Shaping a nanobody against a PaaI family thioesterase

The target is a PaaI family thioesterase from Alphaproteobacteria: MTTSLKKLQDFNELIAYADLVGLHIEEDDQGIITRLAAQQDNIGNEIIGAIHGGVVGGLLEHAASFHLLYELEDLKVTSRIINLSIDYLRPALLKDTFARAHVYKQGKRVVNVRIQAWQDDENRPVACGHAHFLIA

The starting binder is a 120-residue nanobody: DVQLVESGGGLVQPGGSLRLSCAASGFTFSSSVMGWFRQAPGKEREFIGSIGPRGLTTFYAVSEKGRFTISRDNSKNTLYLQMNSLRPEDTAVYYCAALEKVGGRYYEYWGQGTLVTVSS

Computed backbone of the complex, before any changes:
């Protein structure tokens, strides 16, 4: 099945942002993991050396989007985020930050996704998110 | 004049490796998302993967898990596809493609393709 460039264009805008902030799509035995590489340009609080909250939010959003692209197994399915709610639990310091998403509930047109982001310990996240995506 | 020219195709035995190159000119390569596609005889063109403008983020079609690696060298305006553990099913014409955003509009560019034949 041929992927149209229009659908690739929507996906490619996601890739451009991910590339700008330094997101890497990786996989482990539990599935897709998104790594935000430590980059000085992403620091938002220079006093404590914390990553900008907007960048952490972008990590959460993109982890969800990448997870849906892989889980749906059909690059023709375009998803659009409806909302993202974020709990910032502790400062994300300048080091690699990881995020994992899972589908909590999947309806016909809306998918509910939970995301956790952590640095040193997946059981001690720096942020958590809940997102709803519209699927076409 | 935009040009994308693939090279490096050829005949290779199953299990072998091959590195394709795509030389780009006539557009701003370093700001463009790039991708690789292939088309086997009698089949529709299929997506292999894409890479962001700085080369930091790559995305691959699930079917290519772990065998193919996309990279780019912005100083040489060149996109690469490293293919390992090749199988006869990988026989296809391989195309590079670019998506350039100028003034809020996307422009798509395609190469002419390079043939890869995997046969014992």
């Amino acid at each position: 099945m041929t992927t149209s460039l229009k659908k690739l264009q929507d996906f490619n805008e996601l890739i451009a942002y991910a590339d700008l902030v330094g997101l890497h799509i990786e996989e482990d035995d539990q599935g897709i993991i998104t790594r935000l590489a430590a980059q000085q340009d992403n620091i938002g609080n220079e006093i404590i050396g914390a990553i900008h909250g907007g960048v952490v939010g972008g990590l959460l959003e993109h982890a969800a989007s990448f997870h849906l692209l892989y889980e749906l197994e059909d690059l023709k399915v375009t998803s659009r985020i409806i909302n993202l709610s974020i709990d910032y639990l502790r400062p994300a310091l300048l080091k690699d930050t990881f995020a994992r998403a899972h589908v909590y509930k999947q309806g016909k047109r809306v998918v509910n996704v939970r995301i956790q982001a952590w640095q040193d310990d997946e059981n001690r996240p720096v942020a958590c998110g809940h997102a709803h995506f519209l699927i076409a | 004049d935009v040009q994308l020219v693939e090279s490096g195709g050829g005949l290779v035995q199953p299990g072998g490796s091959l590195r394709l190159s795509c030389a780009a000119s006539g557009f701003t390569f370093s700001s463009s998302v790039m991708g690789w596609f292939r088309q086997a005889p009698g089949k529709e063109r299929e997506f292999i993967g894409s890479i962001g403008p700085r080369g930091l983020t790559t995305f691959y079609a699930v079917s290519e898990k772990g065998r193919f690696t996309i990279s780019r060298d912005n100083s040489k305006n060149t996109l690469y596809l490293q293919m390992n553990s090749l199988r006869p099913e990988d026989t296809a014409v391989y195309y590079c493609a670019a998506l350039e955003k100028v003034g809020g509009r996307y422009y798509e560019y395609w190469g002419q393709g390079t043939l890869v034949t995997v046969s014992s």

The site is largely helical. The binder's CDR2 loop lies against target D19, beside a hydrophobic patch formed by target F11, I25, L69, Y70 and L75, while CDR3 meets the target's N-terminal helix. Numbering runs sequentially along each chain, without an antibody scheme. All structures and binding outcomes here come from prediction rather than measurement.

1. Binder P53 rests against target D19, while binder T57 hydrogen-bonds to the target backbone at A18, D19 and L23. After P53H/T57R in CDR2, how well does the nanobody bind? Less well, by prediction, so the starting design remains the current lead. The mutant has no reliable pose. Arginine probably cannot reproduce threonine's short-range hydrogen bonds, though losing the proline may also matter.

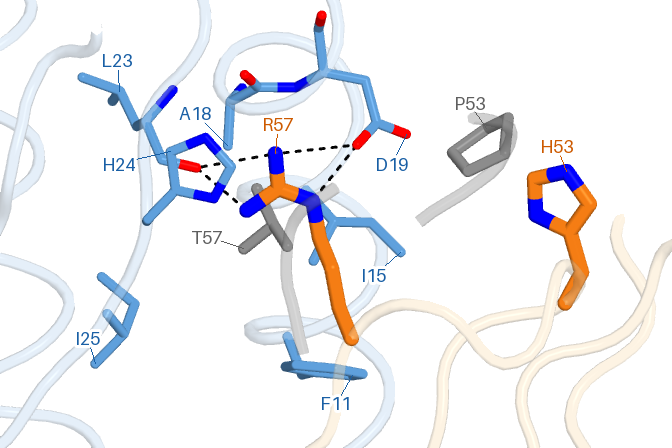
P53H/T57R near target A18, D19 and L23, with old side chains gray, new ones orange and target residues blue. Dashes in these pictures mark polar contacts in a single prediction; a bond that most other predictions lack is treated as absent in the text.

2. In CDR2, G52 grazes target I15 and D19. Binder R54 forms a salt bridge with target D19 and hydrogen-bonds to Q39 and the backbone of D19 and L20. Would you expect G52K/R54L to help engagement? No, it is predicted to hinder it greatly. No convincing complex emerges. Leucine lacks arginine's polar group, and lysine may crowd the space beside the target.

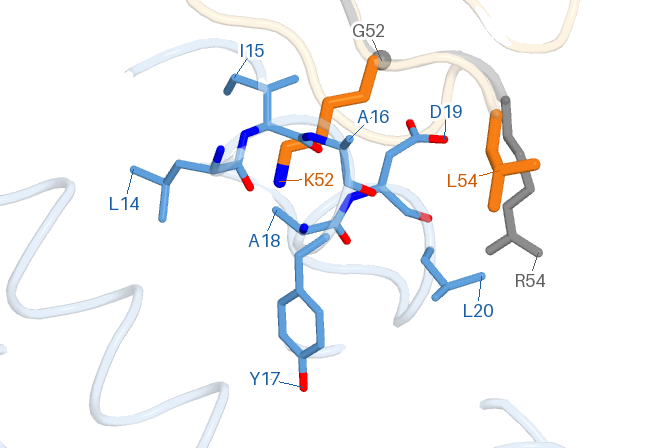
G52K/R54L, laid onto the earlier design's pose, near target I15, D19 and L20.

3. Binder P53 touches target D19, and Y106 in CDR3 hydrogen-bonds to target E13. Does P53A/Y106R reduce affinity? Yes, predicted affinity falls sharply. The mutant cannot be placed with confidence, so contacts offer no explanation. Alanine may loosen a loop that proline holds in shape, but the arginine could also be responsible.

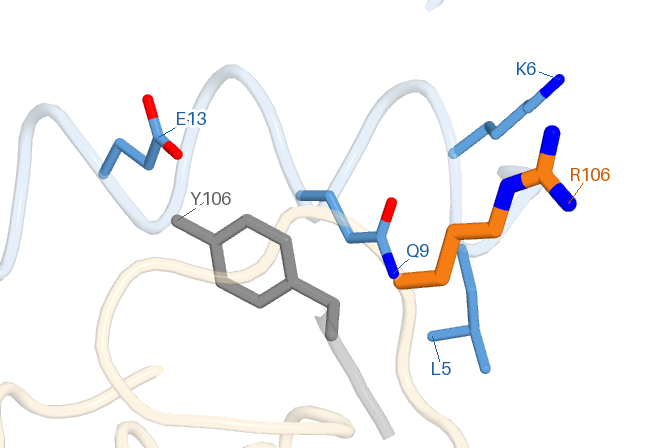
Y106R, superimposed on the earlier pose, near target L5, Q9 and E13.

4. Binder R54 engages target D19, L20 and Q39, whereas E108 in CDR3 has no stable partner. Does the R54Y/E108T mutant show enhanced affinity over the current lead? No, computed affinity is greatly diminished. Its binding position is uncertain. The likelier cause is R54Y, which puts a neutral ring where a positive group meets an aspartate and backbone oxygens.

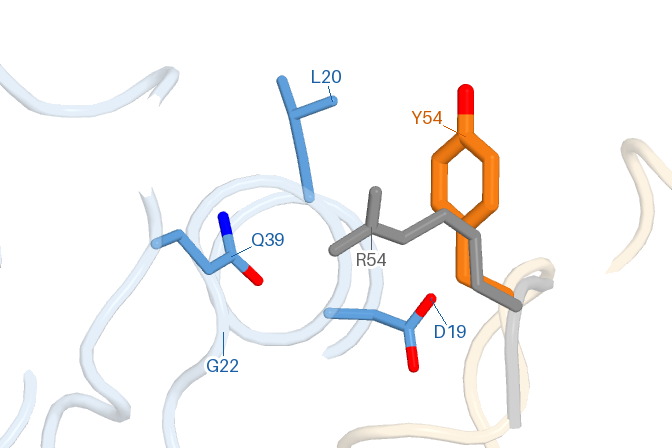
R54Y, laid onto the earlier pose, near target D19, L20 and Q39.

5. Binder P53 and T57 both lie against target D19, with T57 also bonding to the surrounding backbone. How well does the nanobody bind after P53F/T57V? Far less well, the prediction says, with no dependable pose. Valine has roughly threonine's shape but lacks its hydroxyl, which suggests lost hydrogen bonds. The bulky phenylalanine is a competing explanation.

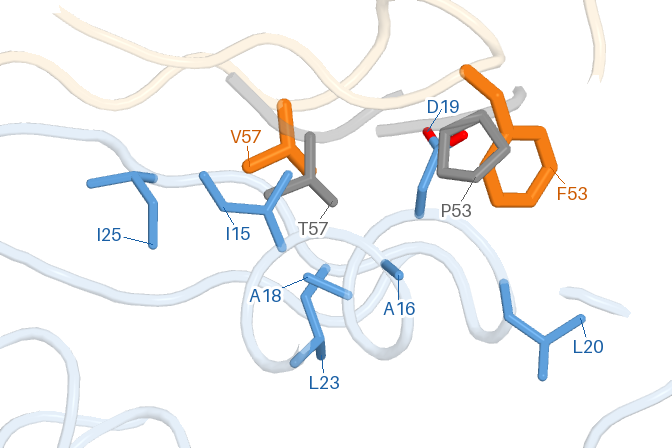
P53F/T57V beside target A18, D19, L20 and L23.

6. L99 in CDR3 nestles against target L8, Q9 and N12, while binder T57 holds the backbone around target D19. Should T57V/L99Q help the binder engage? No, modelled engagement is much poorer. No clear binding arrangement is found. Both substitutions plausibly hurt, as one removes a bonding hydroxyl and the other makes a packing side chain polar.

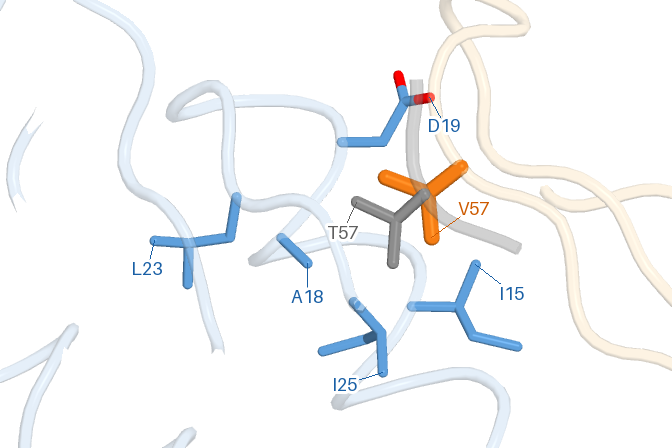
T57V among target I15, A18, D19 and L23.

7. Binder R54 pairs with target D19, and K101 in CDR3 makes no lasting contact. Does R54K/K101S lower affinity? Yes, the predicted drop is large, and the starting design still leads. The mutant's pose is unresolved. Lysine keeps the positive charge, so arginine's reach and broad hydrogen-bonding group may be what counts, although K101S cannot be excluded.

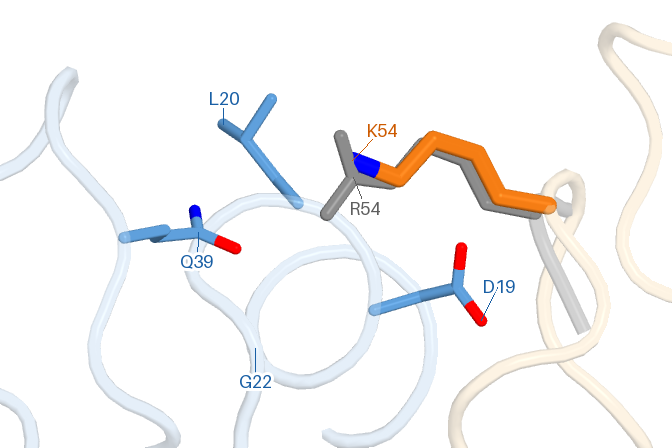
R54K beside target D19, L20 and Q39.

8. L56 in CDR2 hydrogen-bonds through its backbone to target D19 and H24, and binder Y106 bonds to target E13. Does L56I/Y106N enhance affinity over the current lead? Yes, predicted affinity rises, and both substitutions are carried forward. I56 keeps the bond to D19 and packs against target G22 and H24, while N106 meets target L5. Binder T57 gains contact with target I25, and binder Y107 touches and hydrogen-bonds to target N12. This packing may outweigh the loss of binder R54's salt bridge and of binder L99's contacts with target L8 and Q9.

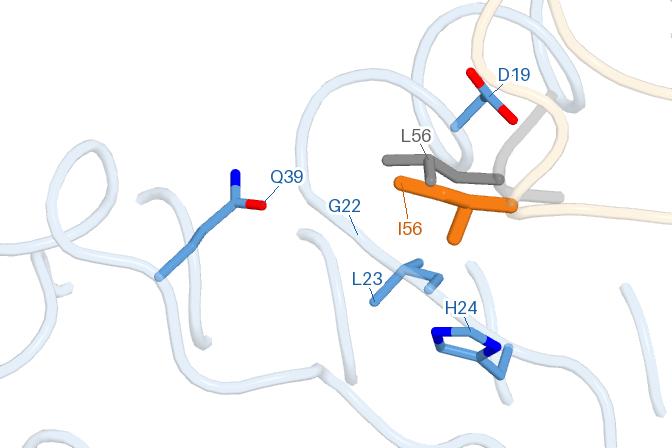
L56I next to target D19, G22 and H24.

9. Binder I56 sits against target G22 and H24, while R105 in CDR3 only brushes target Q9. After I56N/R105Y, how well does the nanobody bind? It is expected to bind less well, so the current lead stands. N56 adds hydrogen bonds to target D19 and H24, and Y105 leans on Q9. Binder R54 gains packing with target L20, but V33 in CDR1 loses target A16. These contacts do not readily explain the decline; stripping water from asparagine may cost more than its bonds repay.

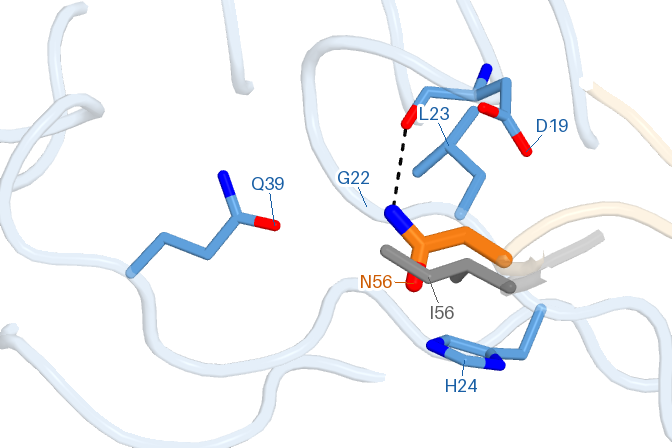
I56N next to target D19, G22 and H24.

10. Besides bonding to the target backbone, binder T57 fits against target I15, A18, D19 and I25. Binder N106 touches target L5. Would you expect T57I/N106Y to aid engagement? No, the prediction is much worse, with no trustworthy pose. Tyrosine at 106 is compatible with the starting complex, so suspicion falls on isoleucine, which is larger than threonine and has no hydroxyl.

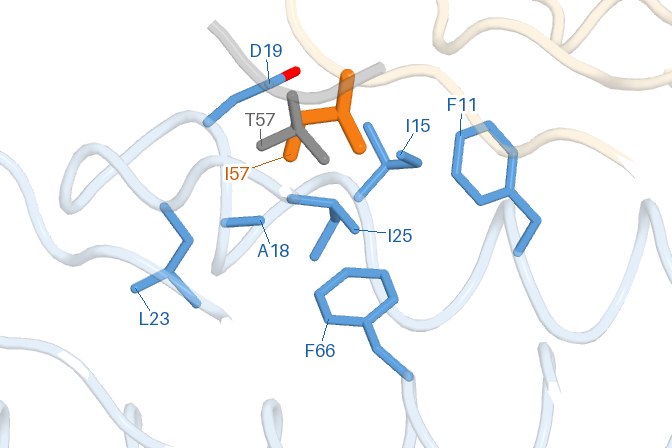
T57I among target I15, A18, D19 and I25.

11. Binder T57 is tucked beside target A18 and D19, and Y107 in CDR3 hydrogen-bonds to target N12. Does T57R/Y107N reduce affinity? Yes, computed affinity drops steeply. The mutant finds no well-defined position. Arginine is probably too long for the space threonine occupies, though this pair alone cannot separate that from the loss of tyrosine.

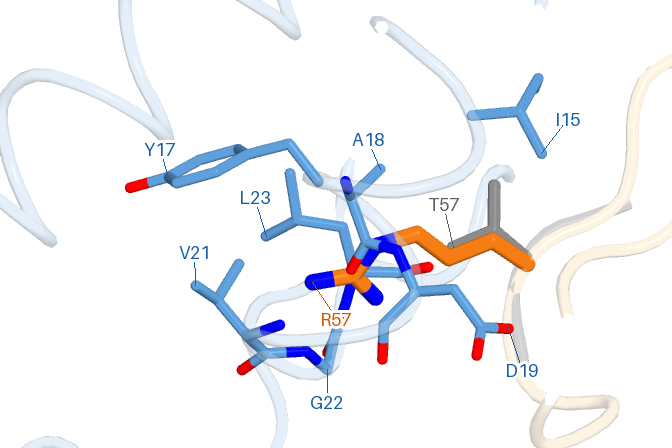
T57R, overlaid on the earlier pose, near target I15, A18, D19 and L23.

12. F59 in CDR2 covers target F11, I15, I25, L69 and Y70, next to the backbone held by binder T57. Does the T57L/F59L mutant show higher affinity than the current lead? No, it is predicted to be far lower, and the mutant is dropped. Its contacts cannot be assigned reliably. Leucine offers neither a hydroxyl at 57 nor a broad aromatic face at 59, and either loss could contribute.

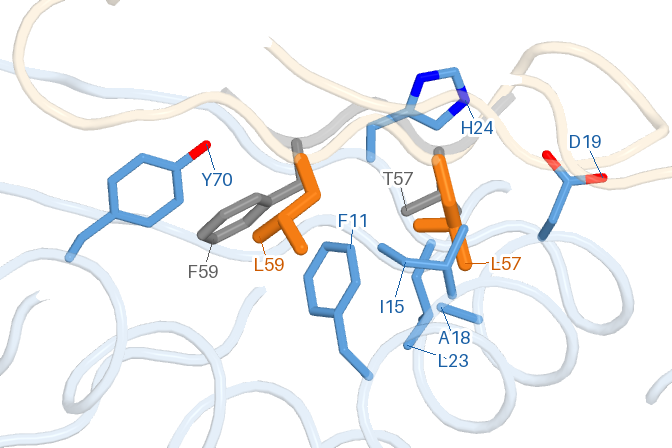
T57L/F59L, laid onto the earlier pose, near target F11, I15, D19 and Y70.

13. Binder Y107 rests on and bonds to target N12, while binder E108 has no persistent contact. How well does the nanobody bind after Y107N/E108D? Better, by prediction, and this mutant becomes the current lead. N107 makes no regular contact, and D108 now lies against target L5. The tyrosine's bond appears dispensable, which points to T57R as the problem in mutant 11. Shorter side chains may let CDR3 settle more comfortably, but neither substitution can be credited alone.

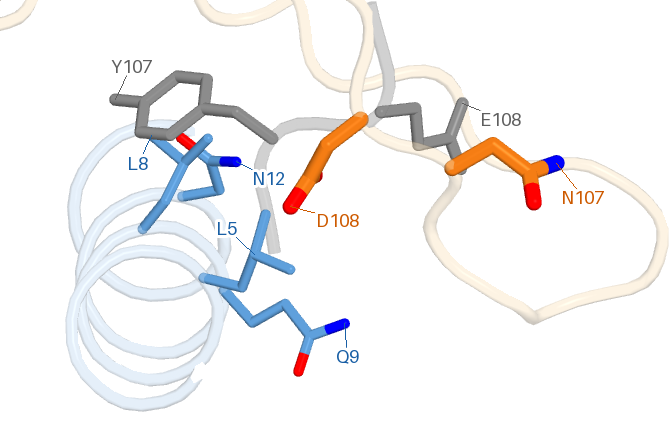
Y107N/E108D near target L5, Q9 and N12, with the old binder laid onto the new pose.

14. G55 in CDR2 makes a backbone hydrogen bond to target D19, which binder T57 also grips. Would you expect G55H/T57V to help engagement? No, it is predicted to hinder it severely, and the current lead is kept. No credible pose results. The hydroxyl at 57 is missing again, and histidine may also strain a turn suited to glycine.

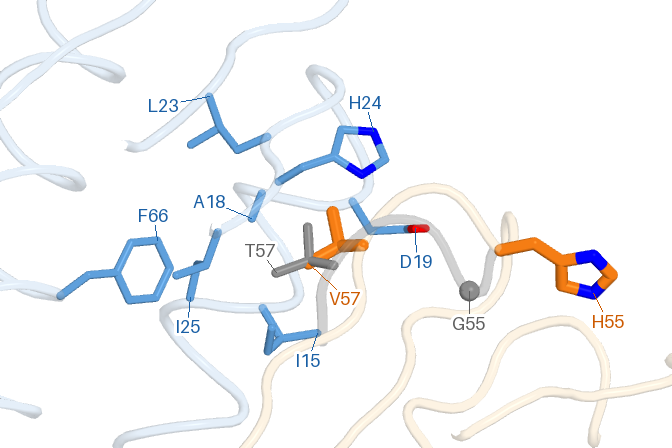
G55H/T57V beside target A18, D19, L23 and H24.

15. T58 in CDR2 just skims target I25, and G103 in CDR3 has no consistent contact. Does T58R/G103D reduce affinity? No, it raises predicted affinity, and both substitutions are kept. R58 still only skims I25, and D103 finds no steady partner. Packing of binder I56 on target D19 and of binder D108 on target L5 is lost. The contacts do not explain the gain, which may be indirect.

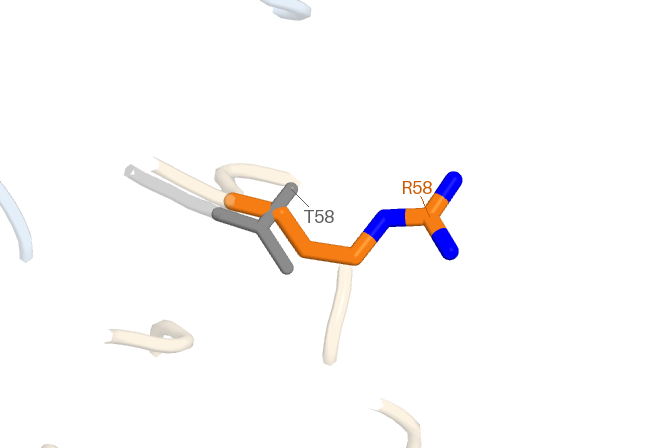
T58R, with no target residue near enough to be drawn.

The best design overall is mutant 15, which carries L56I/T58R/G103D/Y106N/Y107N/E108D. It has a confidently modelled interface and is predicted to bind far better than the start.

Its sequence is: DVQLVESGGGLVQPGGSLRLSCAASGFTFSSSVMGWFRQAPGKEREFIGSIGPRGITRFYAVSEKGRFTISRDNSKNTLYLQMNSLRPEDTAVYYCAALEKVDGRNNDYWGQGTLVTVSS

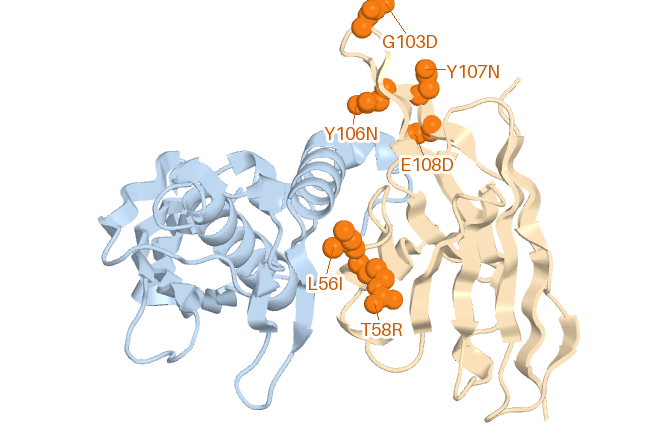
The whole final complex, with the target pale blue, the binder pale orange and side chains that differ from the start as orange spheres.

What does this target want from a binder? The predictions favor a CDR2 loop that surrounds target D19 with backbone hydrogen bonds from binder positions 54 to 57. They favor arginine at 54, able to reach both the aspartate and the target backbone, and threonine at 57, a small side chain whose hydroxyl can bond to that backbone. Isoleucine suits 56, against target G22 and H24. Binder F59 covers the hydrophobic patch, supported by framework F47 and V62, and framework K65 pairs with target E27.

In CDR3, the favored design has short polar residues at 106 to 108. In its model, N106 hydrogen-bonds to target Q9, D108 bonds to target S4 and the K6 backbone, and binder K101 forms a salt bridge with target E13.

The predictions argue against hydrophobic or long side chains at binder 57, against replacing R54 even with lysine, and against giving up P53. Keeping G52, G55, F59 and L99 is also prudent. Every mutant pairs two substitutions, so these preferences are inferences, firmest where the same position fares poorly with different partners.